Researcher: A tryptophan sits among arginines on a helix of this target, an acylphosphatase from a Chloroflexota bacterium. The binder is an antibody Fv, numbered sequentially along each chain.

Target: MANAAGVAGPVSAERLTVRVAGRVQGVGFRWWVRRQADRLGVVGWVMNADDERSIEVVAEGSATALTELEQLLHAGPPGAMVESVEAHRGPPSGEFDRFGIMRP

Starting design: VH: EVQLVQSGAEVKKPGSSVKVSCKASGYTFTDVYMHWVRQAPGQGLEWIGEIIPSDGVPNYNQKFKDRATLTVDKSTSTAYMELSSLRSEDTAVYYCARVNSKSQDPGVFGIWGQGTLVTVSS VL: DIQMTQSPSSVSASVGDRVTITCKASQGIYDWLAWYQQKPGKSPKLLIYATGKLASGVPSRFSDSGSGTDFTLTISSLQPEDFATYFCQQSDDMPLTFGGGTKVEIK

Predicted starting complex, target first:
């Protein structure tokens, strides 16, 4: 059950935190992630990391949806070159009501 | 106060190029996406592309990819849009626009420059 | 490319009228839709983003609704300063695309 900040309760939901490194900035990666998250019913955010070569993703949703998102992140959109994916799972915060693209 | 101030109107001949400037003030130029949009007389709006000044890497509407060049000069907080091989149908007002920071959506334009009229005629 | 179709192309209305403008996307865009107001000779001004979120300083007589493909902008009580052209814009996928505009004329 979502709270006032749009936070989902722990009903079959998980949290995925990912750092994707490689040629992943400037290739439409963040827009592509938002499209995948919307299709999968996943909420959270994506942003470019300050290191100019990584993106960060925080996602909450069903374990199945998050597994598919993680697999998609290993491939990336056309034009990207994914060199590494560091992913962690944990309990959801439930703080999200959509999948956003955060800060430049 | 956030402002985007564009260079003045230009009259160009077909086949030439134009470079429009957009000087930003009132915010950290390197942190926020800059977009370019055009509007032909009496027509709707058409997105040209985007650039984030920190890495200087643009992303273009495929329609313009072969003719448009988006760049930034971080030292002057100025973005540029250059359009080459001009045709009469490129006659339009060209706008720079900055993302609305509260939207969490780099495709939503909260602050717009005043526009630069580019007229292409023989 | 996602095509955005606005209707009507123009409307004439009196001060105080309720005005409704529709915008239809050629595919689902969830709620990634914004509305802009543009007065003659001026740059566009953001009114609403992410369907339902009013931009700073926008009067509460402006609202929108919709999701998926069908969206509506409503001006609940038209004021003289609302004479303008209104554009919808999707931000779901690149290239970003705009509707063709709706000109609101005050009788």
């Amino acid at each position: 059950m979502a709270n006032a900040a749009g936070v989902a309760g722990p009903v079959s939901a998980e949290r995925l935190t990912v750092r994707v490194a490689g040629r992943v900035q400037g290739v439409g990666f963040r827009w592509w992630v938002r499209r995948q998250a919307d299709r999968l019913g996943v909420v959270g955010w994506v942003m470019n990391a300050d290191d100019e070569r990584s993106i960060e993703v925080v996602a909450e949703g069903s374990a199945t949806a998050l597994t598919e998102l993680e697999q998609l992140l290993h491939a990336g959109p056309p034009g990207a070159m994914v060199e590494s994916v560091e992913a962690h799972r944990g309990p959801p915060s439930g703080e999200f009501d959509r999948f956003g693209i955060m800060r430049p | 106060e956030v402002q985007l101030v564009q260079s003045g109107a230009e009259v160009k001949k077909p086949g030439s190029s134009v470079k429009v400037s957009c000087k930003a003030s009132g915010y950290t130029f390197t942190d926020v996406y800059m977009h370019w949009v055009r509007q032909a007389p009496g027509q709707g709006l058409e997105w040209i592309g985007e650039i984030i000044p920190s890495d200087g890497v643009p992303n273009y509407n495929q329609k313009f990819k072969d003719r448009a060049t988006l760049t930034v000069d971080k030292s002057t907080s100025t973005a540029y849009m250059e359009l080459s091989s001009l045709r009469s149908e490129d006659t339009a007002v060209y706008y720079c626009a900055r993302v609305n920071s509260k939207s969490q959506d780099p495709g939503v334009f909260g602050i717009w420059g005043q526009g630069t009229l580019v007229t292409v005629s023989s | 490319d996602i095509q955005m179709t606005q209707s009507p192309s123009s409307v004439s209305a009196s001060v105080g009228d309720r005005v409704t403008i529709t915008c239809k996307a050629s595919q689902g865009i969830y709620d990634w839709l914004a509305w802009y107001q543009q007065k003659p000779g001026k740059s566009p001004k953001l009114l609403i983003y992410a369907t339902g979120k009013l931009a700073s300083g926008v009067p509460s007589r402006f609202s929108d609704s919709g999701s998926g493909t069908d969206f509506t902008l409503t001006i609940s009580s038209l004021q003289p300063e609302d004479f303008a052209t209104y554009f919808c814009q999707q931000s779901d996928d690149m290239p970003l695309t705009f509707g063709g505009g709706t000109k609101v004329e005050i009788k």

Modeller: Every structure and outcome here is computed, and none is measured. Each design is compared with the baseline, the best so far. The start has no reliable pose, so its contacts are unknown.

Researcher: Should I prioritize heavy-chain G107I with light-chain Y30N/W32E?

Modeller: No, predicted binding falls. These CDR-H3 and CDR-L1 substitutions leave the pose uncertain, so no contact explains why.

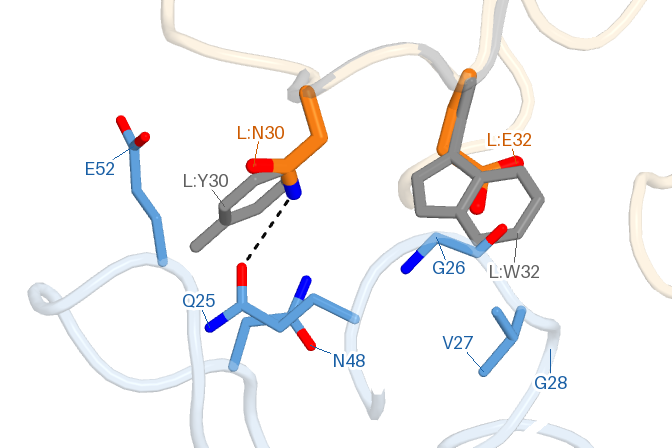
Light-chain Y30N/W32E near target Gln25 to Gly28, with old side chains gray, new ones orange and target residues blue. Here and below, any dashes link polar atoms that lie close in one sampled model; some don't hold up in repeat predictions, and the text doesn't count them.

Researcher: Does heavy-chain D31E/V57Y with light-chain Y30R/M94V enhance binding?

Modeller: No, it reduces predicted binding, again without a dependable pose to interpret.

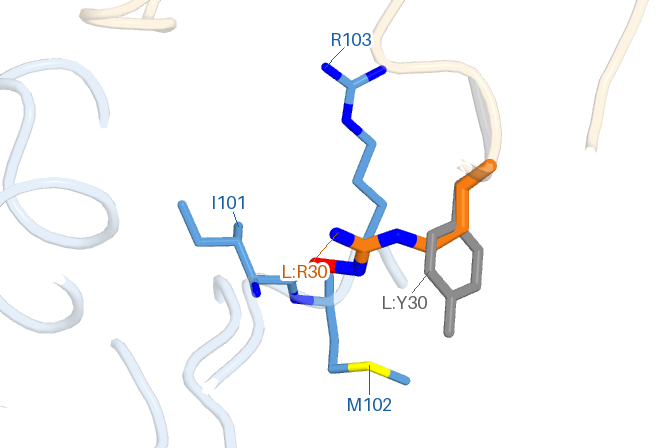
Light-chain Y30R near target Ile101, Met102 and Arg103.

Researcher: Is heavy-chain Y33Q/Q104F/P106K with light-chain Q27E an improvement?

Modeller: No, it's a predicted step backward, and the binder's placement stays unresolved.

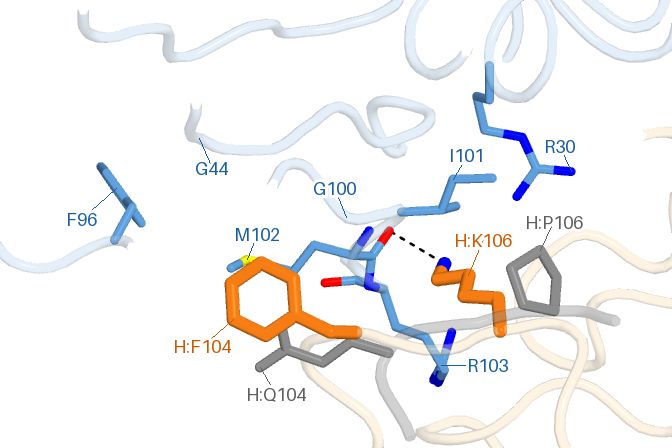
Heavy-chain Q104F/P106K near target Arg30 and Gly100 to Arg103.

Researcher: Is binding lower or higher after heavy-chain Y33D/G107M with light-chain W32D?

Modeller: Lower, as modelled, with no trustworthy contacts to say why. The start remains the baseline.

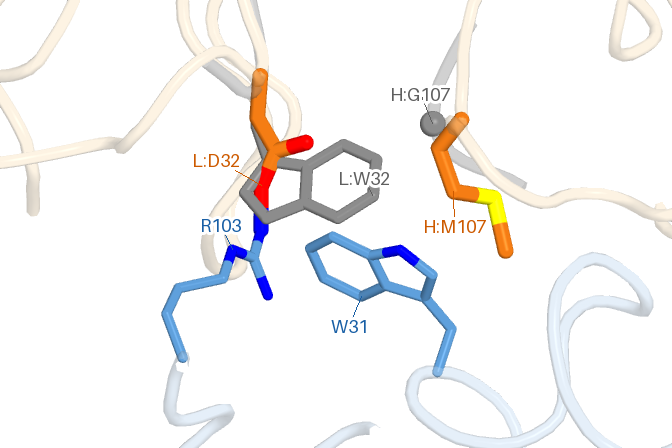
Light-chain W32D and heavy-chain G107M with target Trp31 and Arg103.

Researcher: Should I prioritize heavy-chain P58T/Q104L with light-chain Y30K?

Modeller: Yes, predicted binding rises, and this becomes the baseline. A credible pose appears, with light-chain Lys30 forming a salt bridge to target Asp38. Heavy-chain Leu104 hydrogen-bonds to target Ile101, backbone to backbone, and heavy-chain Thr58 grazes target Gly26. The charge pair may help settle the binder, but the substitutions share the credit.

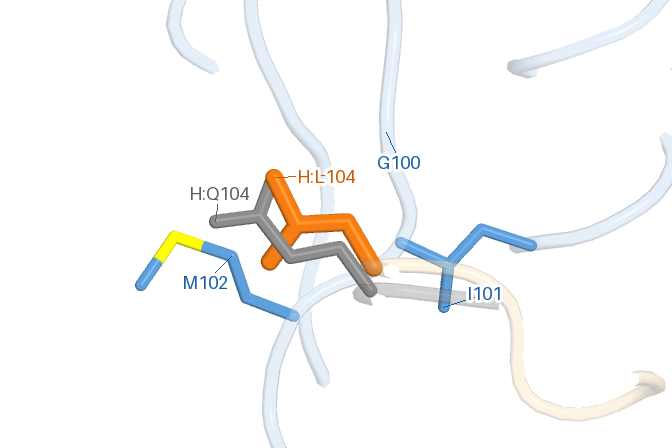
Heavy-chain Q104L beside target Gly100, Ile101 and Met102.

Researcher: Light-chain Met94, in CDR-L3, rests against target Trp31. Does M94G enhance binding?

Modeller: No, it sharply reduces predicted binding, and the pose becomes uncertain. Glycine has no side chain, so it probably leaves the tryptophan's ring uncovered and may also loosen the loop.

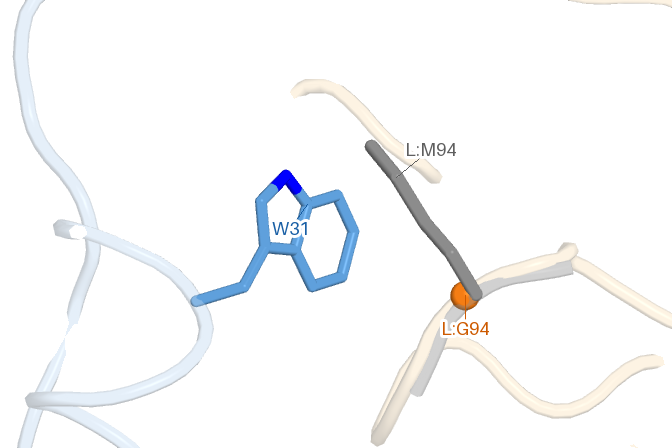
Light-chain M94G beside target Trp31.

Researcher: Heavy-chain Tyr33 lies against target Arg30 and hydrogen-bonds to it, while heavy-chain Asn59 skims target Gly26 and Gly28. Light-chain Trp32 contacts target Arg34, Arg98 and Phe99 and hydrogen-bonds to Asp38. Is heavy-chain Y33E/N59H with light-chain W32D an improvement?

Modeller: No, it's a large predicted step backward, without a reliable pose. Aspartate cannot supply tryptophan's broad face or hydrogen-bond donor, which may matter, though no substitution is isolated.

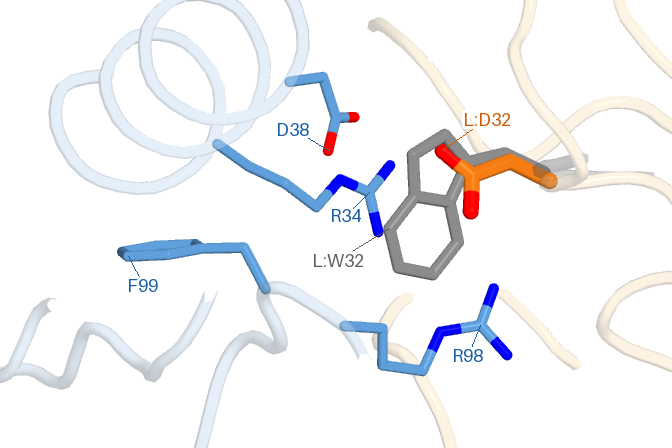
Light-chain W32D among target Arg34, Asp38, Arg98 and Phe99.

Researcher: Back at the methionine against target Trp31, is binding lower or higher after light-chain M94I?

Modeller: Higher in the prediction, so it is carried forward. Isoleucine still covers target Trp31. Elsewhere, heavy-chain Glu50 gains a salt bridge to target Arg30, and heavy-chain Val57 and Asn59 settle against target Gln25 and Gly26, respectively. Heavy-chain Leu104 loses its backbone bond. The stiffer, branched hydrophobe may seat the whole Fv differently.

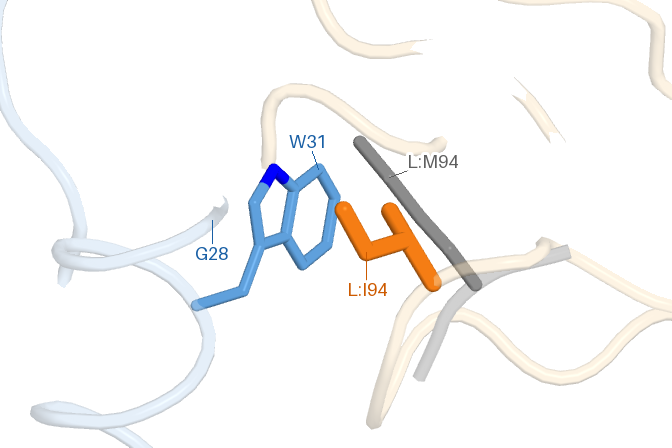
Light-chain M94I beside target Gly28 and Trp31.

Researcher: Heavy-chain Val32 grazes target Pro104, and heavy-chain Tyr33 contacts target Arg30, Arg103 and Pro104, hydrogen-bonding to Arg30 and the Pro104 backbone. Heavy-chain Asp55 skims target Gln25 and Glu52, and heavy-chain Val57 meets that glutamine. Should I prioritize heavy-chain V32T/Y33E/D55S/V57T?

Modeller: Yes, computed binding rises, making this the baseline. Heavy-chain Thr32 hydrogen-bonds to target Arg103, which also forms a salt bridge with heavy-chain Glu33. Heavy-chain Ser55 rests on target Glu52, and heavy-chain Thr57 hydrogen-bonds to target Gln25. Heavy-chain Ser103 gains a backbone hydrogen bond with target Arg103, while heavy-chain Leu104 meets target Gly100 and regains its bond to Ile101.

Giving the arginine polar partners and removing an acid near the glutamate both plausibly help. Y33E also appears in an earlier losing design, so it guarantees nothing alone.

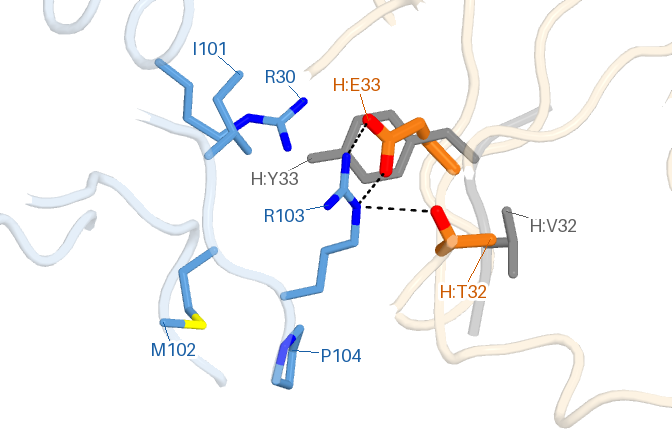
Heavy-chain V32T/Y33E near target Arg30, Arg103 and Pro104.

Researcher: Besides that backbone bond, heavy-chain Leu104 touches target Gly100 and Met102. Heavy-chain Pro106 nestles against target Trp31, Arg34 and Ile101. Light-chain Lys30 pairs with target Asp38, and light-chain Lys53 sits near the like-charged target Arg98. Does heavy-chain L104Q/P106Y with light-chain K30W/K53N enhance binding?

Modeller: No, it greatly reduces predicted binding, leaving no convincing pose. Losing the salt bridge and proline's compact fit probably outweighs any relief of repulsion.

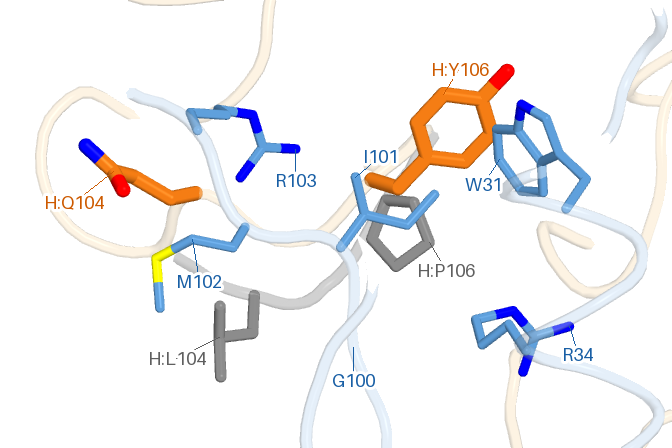
Heavy-chain L104Q/P106Y near target Trp31, Arg34 and Gly100 to Arg103.

Researcher: Heavy-chain Asp31 only brushes target Arg103, and heavy-chain Gly110 has no lasting target contact. Is heavy-chain D31S/G110D an improvement?

Modeller: Yes, a predicted improvement, and both substitutions are kept. The serine still only brushes that arginine, and the new aspartate makes no steady contact, so their contacts don't explain the gain.

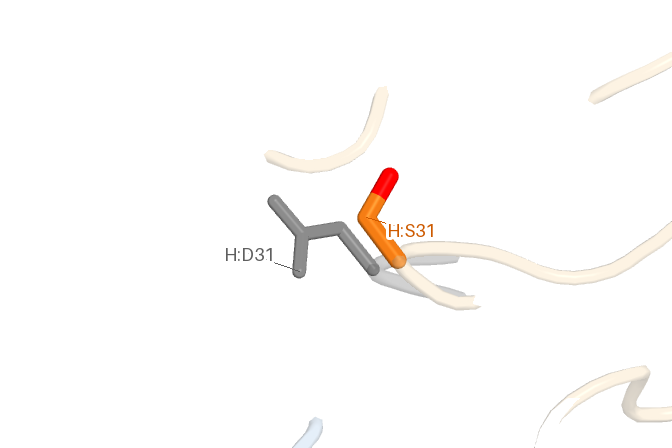
Heavy-chain D31S, with no target residue near enough to draw.

Researcher: In CDR-H3, Val99 grazes target Arg103, and heavy-chain Ser103 shares a backbone hydrogen bond with it. Is binding lower or higher after heavy-chain V99L/S103V?

Modeller: Much lower, as computed. The backbone bond survives and leucine presses against target Arg103, but that arginine loses its salt bridge to heavy-chain Glu33. Added hydrophobic bulk may displace the charge pair.

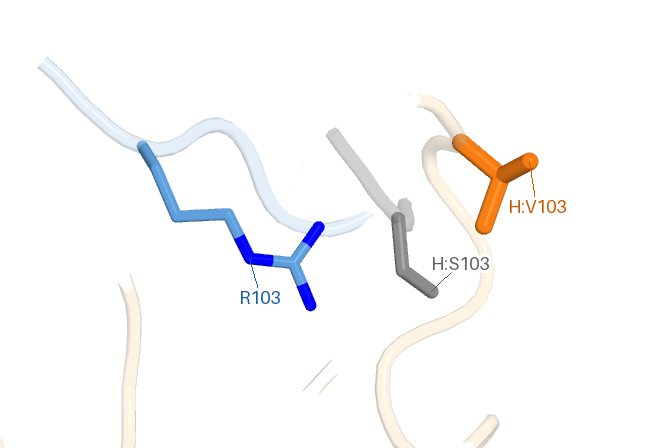
Heavy-chain S103V beside target Arg103.

Researcher: In the baseline, heavy-chain Glu33 bridges target Arg30 and Arg103, heavy-chain Thr57 rests on target Gln25, and heavy-chain Leu104 bonds to the target Ile101 backbone. Should I prioritize heavy-chain E33W/T57H/L104W?

Modeller: No, predicted binding falls steeply. Heavy-chain Trp33 spreads over target Arg30, Trp31, Ile101 and Arg103, heavy-chain His57 meets target Gln25 and Gly26, and heavy-chain Trp104 adds target Trp45, Gly100 and Met102.

Yet the replaced glutamate's salt bridges vanish, as does the one from heavy-chain Glu50 to target Arg30. Heavy-chain Ser55 leaves target Glu52, and light-chain Asp92 leaves target Arg35. Aromatic packing apparently cannot replace charge pairing here.

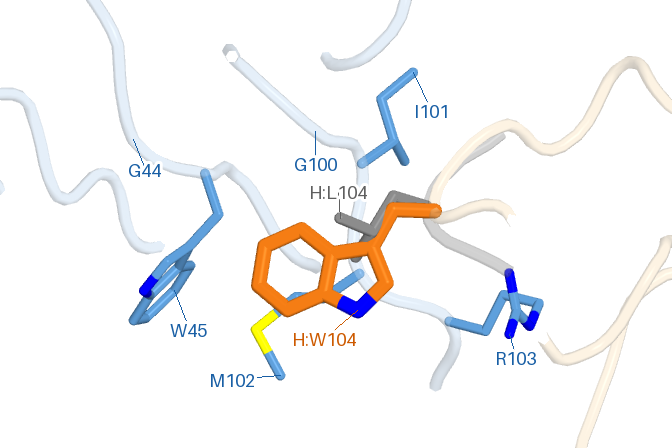
Heavy-chain L104W near target Trp45 and Gly100 to Arg103.

Researcher: Heavy-chain Glu50 and Asp105 pair with target Arg30 and Arg34, respectively. Heavy-chain Ser55 touches target Glu52, and light-chain Leu96 touches target Trp31. Does heavy-chain E50L/S55N/D105Y with light-chain L96Y enhance binding?

Modeller: No, modelled binding drops heavily and the pose is no longer dependable. Depriving the arginines of their acids is a likely cause, though crowding at the tryptophan could contribute.

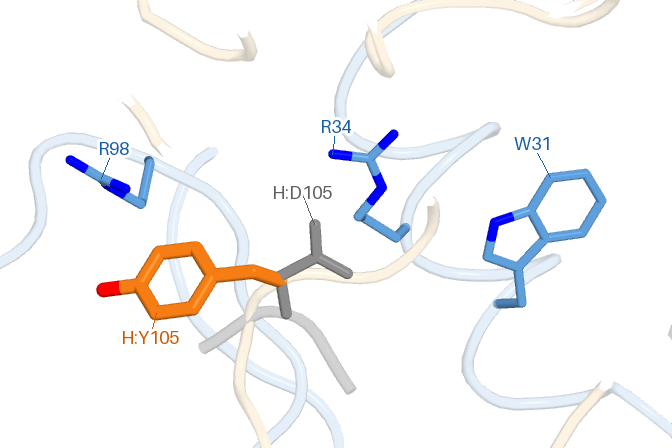
Heavy-chain D105Y near target Trp31, Arg34 and Arg98.

Researcher: Heavy-chain Thr57 meets target Gln25, and heavy-chain Ser101 skims target Arg103. Light-chain Trp32 lies against target Arg34 and Arg98 and bonds to Asp38, while light-chain Ser91 has a backbone hydrogen bond with target Arg34. Is heavy-chain T57K/S101Q with light-chain W32S/S91Y an improvement?

Modeller: No, it's a major predicted setback, with no settled pose. Shrinking one side chain and enlarging another may spoil the fit around target Arg34, but the blame can't be separated.

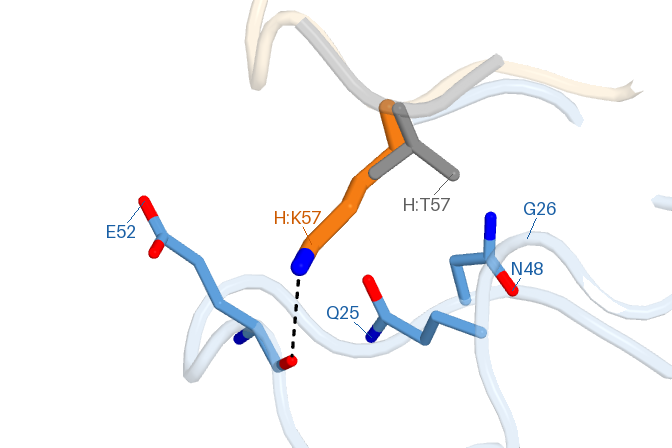
Heavy-chain T57K near target Gln25, Gly26, Asn48 and Glu52.

Researcher: Light-chain Ile94 covers target Trp31. Is binding lower or higher after I94R?

Modeller: Far lower in the prediction, and the pose turns uncertain. Arginine brings positive charge to an arginine-rich helix. Taken with glycine, methionine and isoleucine, this suggests the position needs hydrophobic bulk.

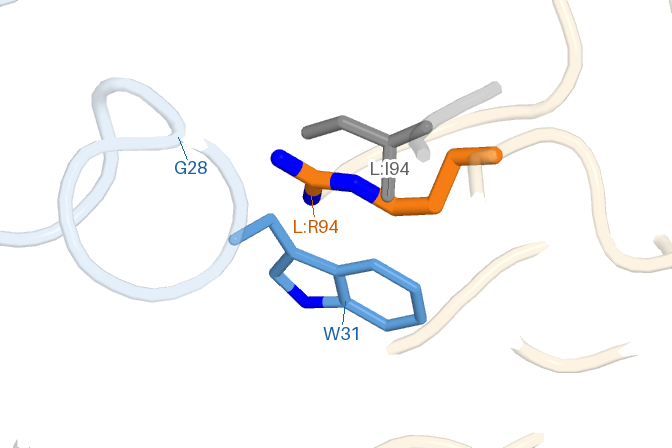
Light-chain I94R beside target Gly28 and Trp31.

Researcher: Should I prioritize heavy-chain T57S, at the threonine resting on target Gln25?

Modeller: There's no particular reason to. Predicted binding is about the same, so threonine stays. Serine only brushes target Gln25 and Gly26, suggesting that threonine's methyl contributes little.

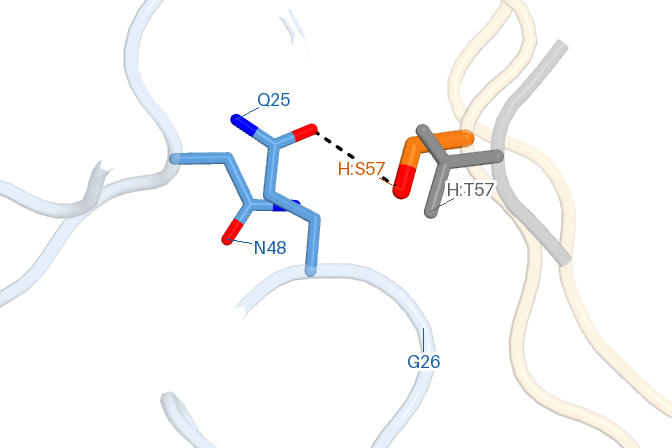
Heavy-chain T57S near target Gln25, Gly26 and Asn48.

Researcher: Light-chain Lys30 lies against target Asp38 in a salt bridge, but is also near the positive target Arg98. Does K30W enhance binding?

Modeller: No, it strongly reduces predicted binding. Tryptophan leans on target Arg98 and gives up Asp38, so the salt bridge seems worth more than the nearby repulsion costs.

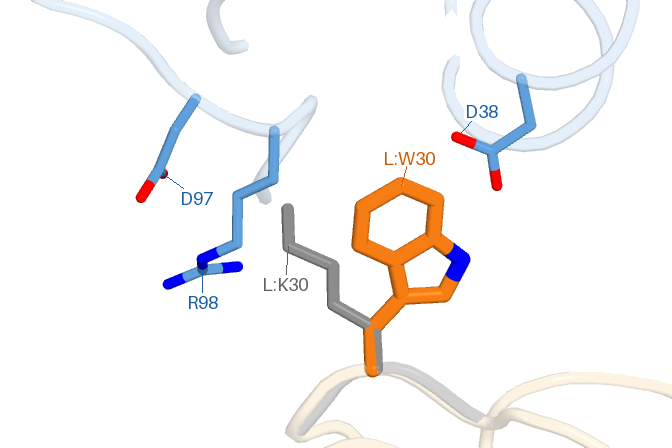
Light-chain K30W near target Asp38, Asp97 and Arg98.

Researcher: Which design is best overall?

Modeller: The one carrying heavy-chain D31S/V32T/Y33E/D55S/V57T/P58T/Q104L/G110D and light-chain Y30K/M94I. It is predicted to bind far better than the start, with a confidently modelled interface.

Final design: VH: EVQLVQSGAEVKKPGSSVKVSCKASGYTFTSTEMHWVRQAPGQGLEWIGEIIPSSGTTNYNQKFKDRATLTVDKSTSTAYMELSSLRSEDTAVYYCARVNSKSLDPGVFDIWGQGTLVTVSS VL: DIQMTQSPSSVSASVGDRVTITCKASQGIKDWLAWYQQKPGKSPKLLIYATGKLASGVPSRFSDSGSGTDFTLTISSLQPEDFATYFCQQSDDIPLTFGGGTKVEIK

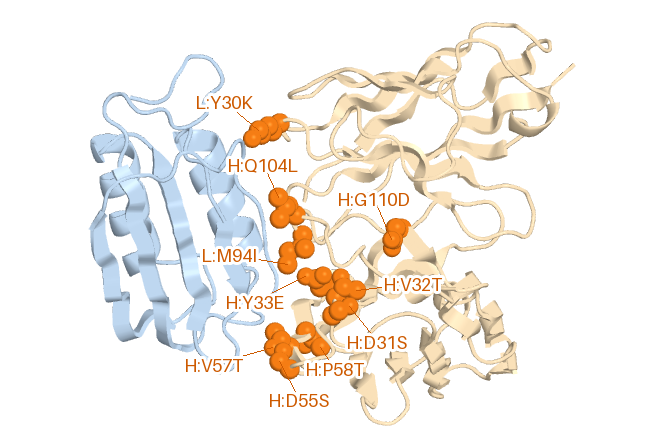
The final complex, with the target pale blue, the binder pale orange and side chains that differ from the start as orange spheres.

Researcher: What does this target want from a binder?

Modeller: The predictions favor hydrophobic cover for its tryptophan and acids for its arginines. Light-chain Ile94 and Leu96 join heavy-chain Pro106 around target Trp31. Heavy-chain Glu33, Glu50 and Asp105 together engage target Arg30, Arg34 and Arg103, while light-chain Asp31 and Asp93 pair with target Arg98 and Arg35. Target Asp38 takes light-chain Lys30 and a hydrogen bond from light-chain Trp32, and the CDR-H3 backbone pairs with target Ile101. Heavy-chain position 57 accepts threonine or serine.

Single substitutions argue against glycine or arginine at light-chain 94 and tryptophan at light-chain 30. Less directly, the grouped ones favor keeping light-chain Trp32, avoiding crowding at target Arg103, and preserving the paired acids over adding hydrophobic bulk.